# Nanobody variants against an SCP-2 family protein

Our target was an SCP-2 sterol transfer family protein from Candidatus Hydrogenedentes, and the site was a mostly helical patch that mixed polar and hydrophobic side chains. Every structure and every change in binding described here was computed, with nothing measured at the bench.

The target sequence: MSEVKAFFDGLAGRVNADKIAGMNAVFQFNLDDEVFVVAIADNAVQVSEGAVEKPSIQLTMTSADFLDLVSGKLNGQTAFLTGKLKVKGDMTLALKLQSVFNIGG

The starting binder, a nanobody of 117 residues: EVQLVESGGGLVQPGGSLTLSCAASGFSVSDYINAWYRQAPGKKRELVAFIFVYGGTNYMDSVKGRFTISRDNAKNSVYLQMNSLRAEDTAVYYCAALNPLIYEMSWGQGTLVTVSS

Computed backbone of the complex, before any changes:
Amino acid sequence: MSEVKAFFDGLAGRVNADKIAGMNAVFQFNLDDEVFVVAIADNAVQVSEGAVEKPSIQLTMTSADFLDLVSGKLNGQTAFLTGKLKVKGDMTLALKLQSVFNIGG
Amino acid sequence: EVQLVESGGGLVQPGGSLTLSCAASGFSVSDYINAWYRQAPGKKRELVAFIFVYGGTNYMDSVKGRFTISRDNAKNSVYLQMNSLRAEDTAVYYCAALNPLIYEMSWGQGTLVTVSS
Repeated sequence: MSEVKAFFDGLAGRVNADKIAGMNAVFQFNLDDEVFVVAIADNAVQVSEGAVEKPSIQLTMTSADFLDLVSGKLNGQTAFLTGKLKVKGDMTLALKLQSVFNIGG
Repeated sequence: EVQLVESGGGLVQPGGSLTLSCAASGFSVSDYINAWYRQAPGKKRELVAFIFVYGGTNYMDSVKGRFTISRDNAKNSVYLQMNSLRAEDTAVYYCAALNPLIYEMSWGQGTLVTVSS
């Protein structure tokens, strides 16, 4: 099991319910050859593997940079400015990445 | 409307110094992450330096110790002090501002810096 897969397998247990209240969004994470999708609806988080047709937001980066991001070694704003993190879709959801997933913060 | 206007580019000899200025309008520079990028002929645009909202700075390795980014909130302006210039610093320099709430970039039109004998 890759370290990124381990991060996503445990994600539902780490998500703060207050932070996802009322949210309906599909986050796609393109991490090298692996794709993870986090669907948030009905105060619940569902994690799956494989791309979906129309995610609300997509994040693209290497697996190594992603692990640095979630561990706090890489700042999300720095990652975006240097091109290590590419974001496509509803950019207002980028703030939810930090608050909901503790990513980029 | 958000606008960024660079000035201060020009021809300078190797080892020389130049100060680039970026005047912002339509937003406060203190609320944004402010950055300088450059694009040499035939190359991709690359980050040179940036300053966080809280004031911390970051530099690409090749300019550390030679370039200094700064921000003057009263003048709503961002500066890049360039010292010990080298031929490889020749590029069009772009001022950029990142809205940290929505990850939206705004760009200036650029100012040319040529380092040549």

Residues are numbered sequentially along each chain, without an antibody numbering scheme. In the starting model, all three binder loops, CDR1 to CDR3, met the target, mainly between its Asn75 and Thr82 and between its Thr92 and Leu95. Each design was made from the best design so far and compared with it.

1. We begin with I33V and Y103L. The binder's Ile33, in CDR1, had rested against target Gln77, and its Tyr103, in CDR3, against target Phe80 and Ala94. The pair was predicted to be roughly binding-neutral and was not kept. Val33 only grazed Gln77 and Leu81, while Leu103 retained the tyrosine's partners and added Val87. The binder's Phe52 also reached Gln77, so small gains and losses may have cancelled.

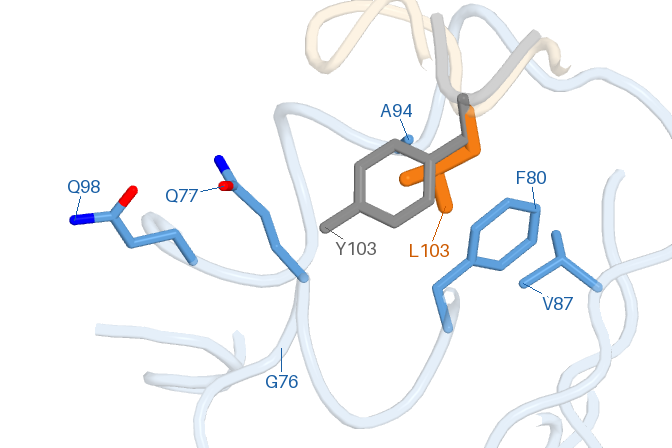
Y103L beside target Phe80, Val87 and Ala94, with the old side chain in gray, the new one in orange and target residues in blue. These views use one predicted model apiece and draw its polar contacts as dashes; the discussion ignores those that don't recur across predictions.

2. Next came F52Y in CDR2 and L101W in CDR3, where the old residues had touched target Asn75 and Leu95, respectively. These mutations greatly weakened predicted binding and were dropped. The binder could not be placed reliably on the target. Both side chains grew, so crowding was possible, but neither could be singled out.

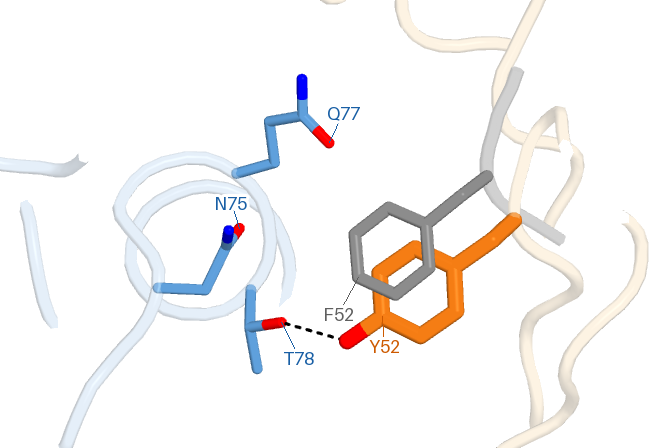
F52Y with target Asn75, Gln77 and Thr78.

3. I33Y and I102V replaced the CDR1 isoleucine beside target Gln77 and a CDR3 isoleucine lying against target Thr92. By the prediction, they severely impaired binding, and the start remained the best design so far. No dependable arrangement of the complex emerged. A tyrosine ring may have been too large at position 33, although the valine could also have contributed.

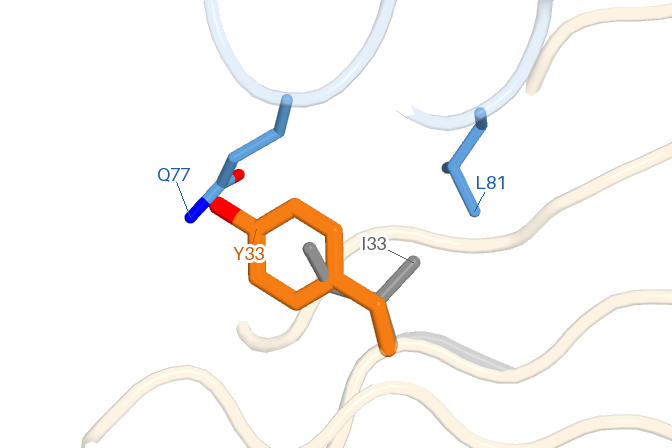
I33Y, laid onto the earlier design's pose, with target Gln77 and Leu81.

4. L98I and M105V changed two CDR3 residues that had both leaned on target Phe80 and Leu81. Here the mutations lowered computed binding sharply and were discarded, leaving no trustworthy contacts to inspect. Isoleucine and valine both branch close to the backbone, which may have suited this hydrophobic surface less well than the more flexible originals.

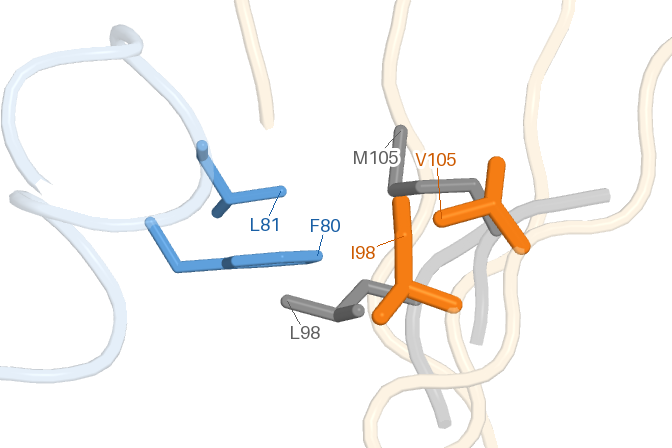
L98I and M105V with target Phe80 and Leu81.

5. I33T and F50Y added hydroxyl groups where the binder's Ile33 had touched target Gln77 and its Phe50, in CDR2, had covered target Thr78 and Leu81. This design outperformed the start in predicted binding, and both mutations were carried forward. Thr33 hydrogen-bonded to Gln77, and Tyr50 to Thr78 while keeping the ring's contacts. The binder's Phe52 and Leu98 now met Gln77 too, and its Tyr103 bonded to that residue's backbone. Giving polar target groups polar partners probably helped, though this design alone could not divide the credit.

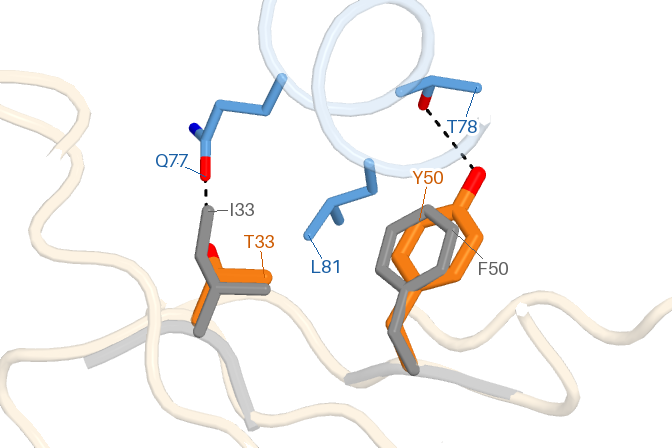
F50Y and I33T with target Gln77, Thr78 and Leu81.

6. Now consider I102N and Y103I in CDR3. Ile102 had only brushed target Met91, Thr92 and Leu95, whereas Tyr103 had lain against target Gly76, Gln77 and Phe80, hydrogen-bonding to the backbone of the first two. Binding was expected to be much weaker, and the pair was set aside. Asn102 made only glancing contact, Ile103 sat against Phe80, Met91 and Leu95, and the binder's Leu101 eased off Leu95. Losing the backbone bonds was one plausible cause.

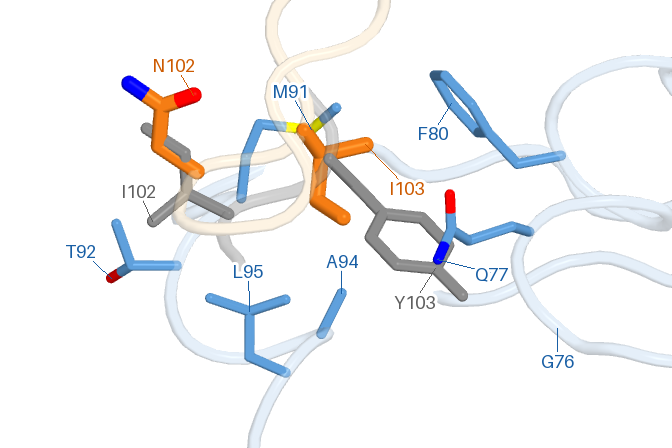
Y103I and I102N with target Gly76, Gln77, Phe80, Met91, Thr92 and Leu95.

7. T33I and Y50P replaced the binder's hydrogen-bond partners for target Gln77 and Thr78. The result was a large predicted loss for binding, so neither was kept. The model offered no convincing placement. Neither new side chain could form those bonds, and proline also removed the aromatic ring and restricted the backbone, so several causes were possible.

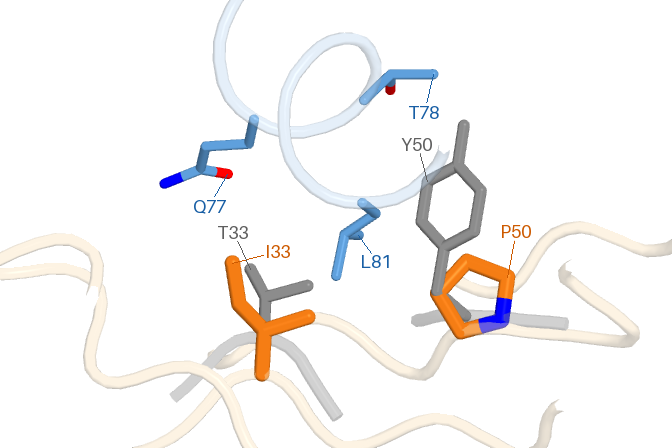
Y50P and T33I with target Gln77, Thr78 and Leu81.

8. Y50T changed only the CDR2 tyrosine, which had bonded to target Thr78 and rested on both it and Leu81. This mutation greatly weakened modelled binding and was rejected. The binder's position was too uncertain to read contacts from. Since threonine still carried a hydroxyl, the likely shortfall was the reach and surface of the ring.

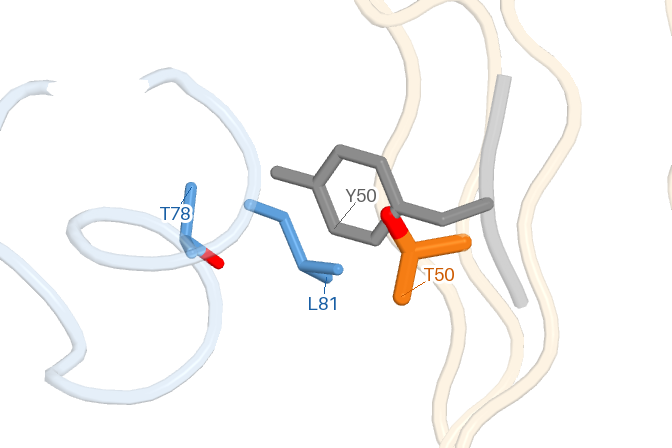
Y50T with target Thr78 and Leu81.

9. I102N then came alone, at the CDR3 position that had skimmed target Met91, Thr92 and Leu95. It was predicted to improve binding and joined Thr33 and Tyr50 in the best design so far. Asn102 skimmed the same residues, and the binder's Leu101 loosened from Leu95, so the contacts did not explain the gain. Perhaps a polar side chain suited this edge of the interface. The result also pointed to Y103I as the harmful mutation in design 6.

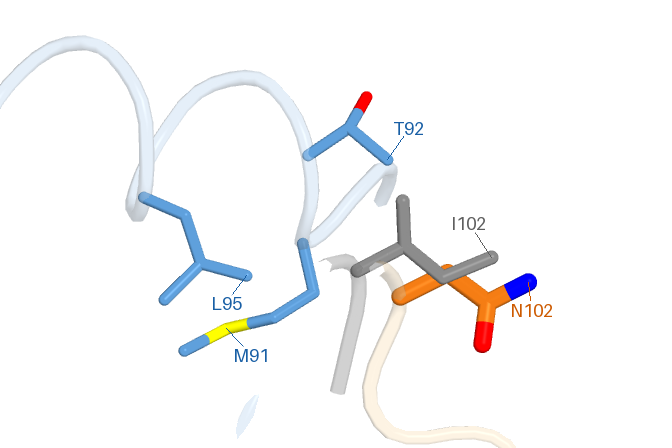
I102N with target Met91, Thr92 and Leu95.

10. Y50F removed the hydroxyl that had linked CDR2 to target Thr78. Here predicted binding held about steady, and Tyr50 stayed. Phe50 still covered Thr78 and Leu81, although its hydrogen bond was gone, as was the one from the binder's Tyr103 to target Gly76. The ring therefore seemed to matter more than the hydroxyl at position 50.

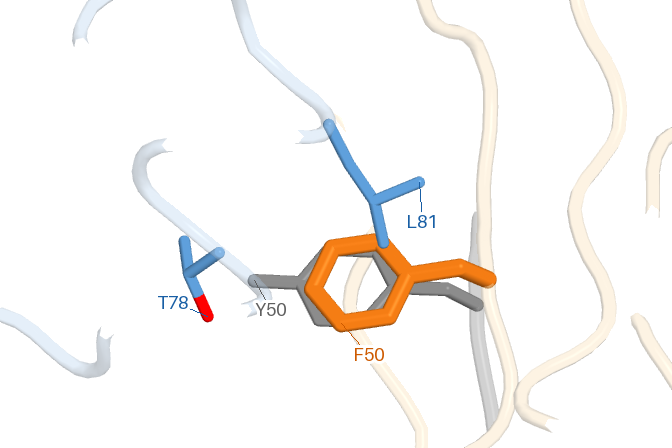
Y50F with target Thr78 and Leu81.

11. T33I restored the starting CDR1 residue in place of the threonine bonded to target Gln77. In predicted binding, it fell far below the best design so far, and Thr33 was retained. Ile33 touched Gln77 without a hydrogen bond, the binder's Leu98 lost contact with Gln77, and its Tyr103 lost both its bond and its packing with target Gly76. This single mutation suggested that threonine both satisfied the glutamine and helped seat CDR3.

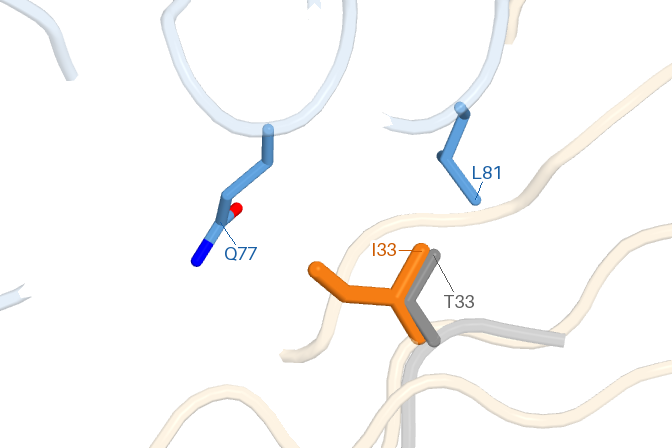
T33I with target Gln77 and Leu81.

12. L98I shifted a branch in the CDR3 side chain that had nestled against target Gln77, Phe80 and Leu81. There was reason to expect far weaker binding, and the mutation was dropped. No reliable complex was obtained. Because size and hydrophobicity hardly changed, shape was the likely issue, and this mutation could have been enough to account for design 4.

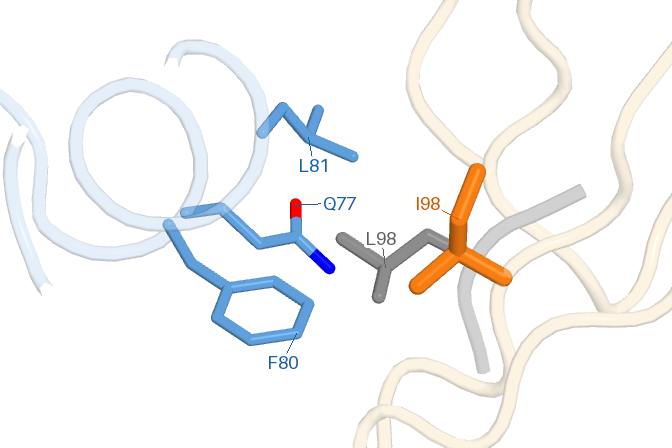
L98I with target Gln77, Phe80 and Leu81.

13. Y50F and Y103F removed the binder hydroxyls that had bonded, respectively, to target Thr78 and to the backbone of Gly76 and Gln77. Together they were a predicted loss for binding, and both tyrosines stayed. Phe50 kept its packing, and Phe103 remained against Gly76, Gln77 and Phe80, but the bonds disappeared, along with Tyr103's contacts with target Met91 and Leu95. Since Y50F alone had changed little, the hydroxyl at position 103 probably made the difference.

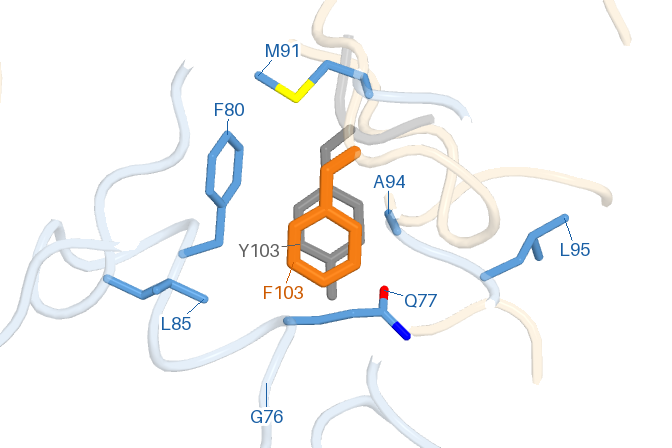
Y103F with target Gly76, Gln77, Phe80, Met91 and Leu95.

14. L98G and N102D altered CDR3 where Leu98 had met target Gln77, Phe80 and Leu81, and Asn102 had grazed target Met91, Thr92 and Leu95. They weakened computed binding severely and were not adopted. The model could not settle on a bound position. Glycine plausibly left a gap over the hydrophobic patch, while the effect of the aspartate's charge could not be separated out.

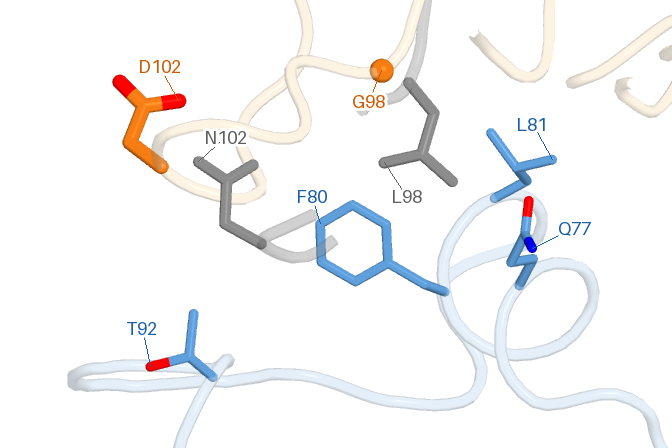
L98G and N102D, laid onto the earlier design's pose, with target Gln77, Phe80, Leu81 and Thr92.

15. Y50V and L98F removed a binder ring beside target Thr78 and Leu81 and introduced one where leucine had touched Gln77, Phe80 and Leu81. The pair was predicted to impair binding greatly and was discarded. With no credible structure, the cause remained open. Valine may have been too short, like threonine before it, and phenylalanine may have fitted the leucine's space poorly.

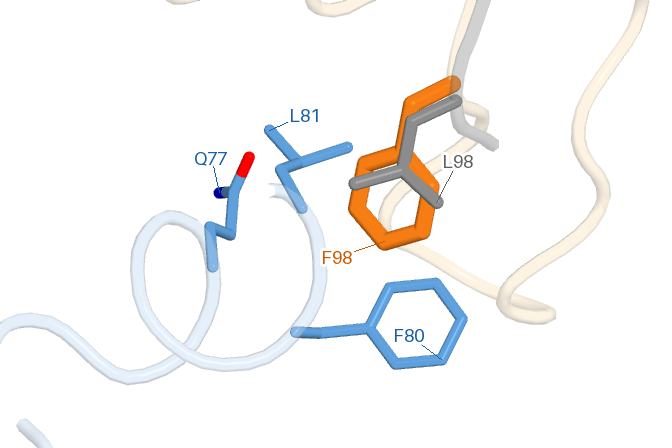
L98F with target Gln77, Phe80 and Leu81.

16. L101Q put an amide side chain in CDR3 where leucine had only lightly touched target Thr92 and Leu95. Here the mutation kept predicted binding roughly level and was not carried forward. Gln101 made the same faint contacts, suggesting that this position contributed little in this design.

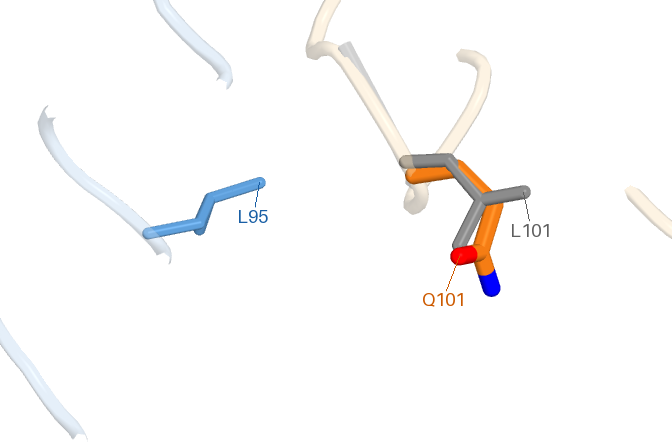
L101Q with target Leu95.

The best design overall was design 9, carrying I33T, F50Y and I102N. Its predicted binding was far better than that of the start, and its interface was modelled with moderate confidence.

Its sequence: EVQLVESGGGLVQPGGSLTLSCAASGFSVSDYTNAWYRQAPGKKRELVAYIFVYGGTNYMDSVKGRFTISRDNAKNSVYLQMNSLRAEDTAVYYCAALNPLNYEMSWGQGTLVTVSS

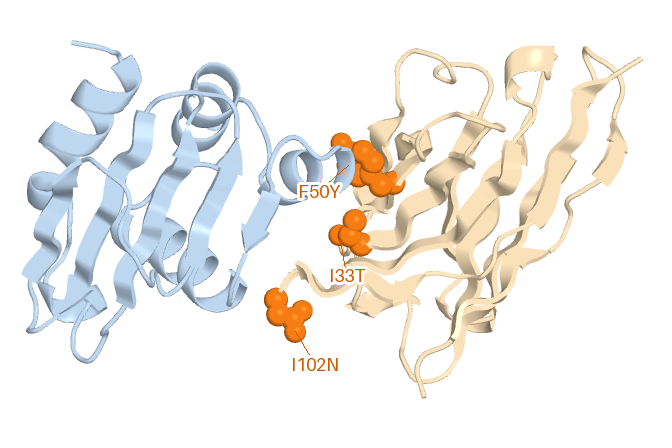
The whole final complex, with the target in pale blue, the binder in pale orange and the side chains that differ from the start as orange spheres.

So what did this target want from a binder? The predictions favored hydrogen bonds around target Gln77 beside well-fitted hydrophobic cover for target Phe80 and Leu81. On the binder, that meant a small polar threonine at position 33, a leucine at 98, and a tyrosine at 103 able to reach the target's backbone. Position 50 called for an aromatic ring, with tyrosine and phenylalanine about equal. At the edge, asparagine was preferred to isoleucine at 102, and 101 accepted leucine or glutamine.

Other binder residues completed the modelled interface, though none was mutated alone. Framework Tyr37 bonded to the backbone of target Leu81, framework Leu47 lay against Leu81 and Thr82, Phe52 met Asn75 and Gln77, and Met105 covered Phe80 and Leu81.

The predictions argued against swapping the binder's Thr33 for a larger hydrophobic residue, giving up the ring at 50, or replacing Tyr103 once its backbone bonds had formed. They also argued against reshaping Leu98, where even isoleucine brought a large computed loss.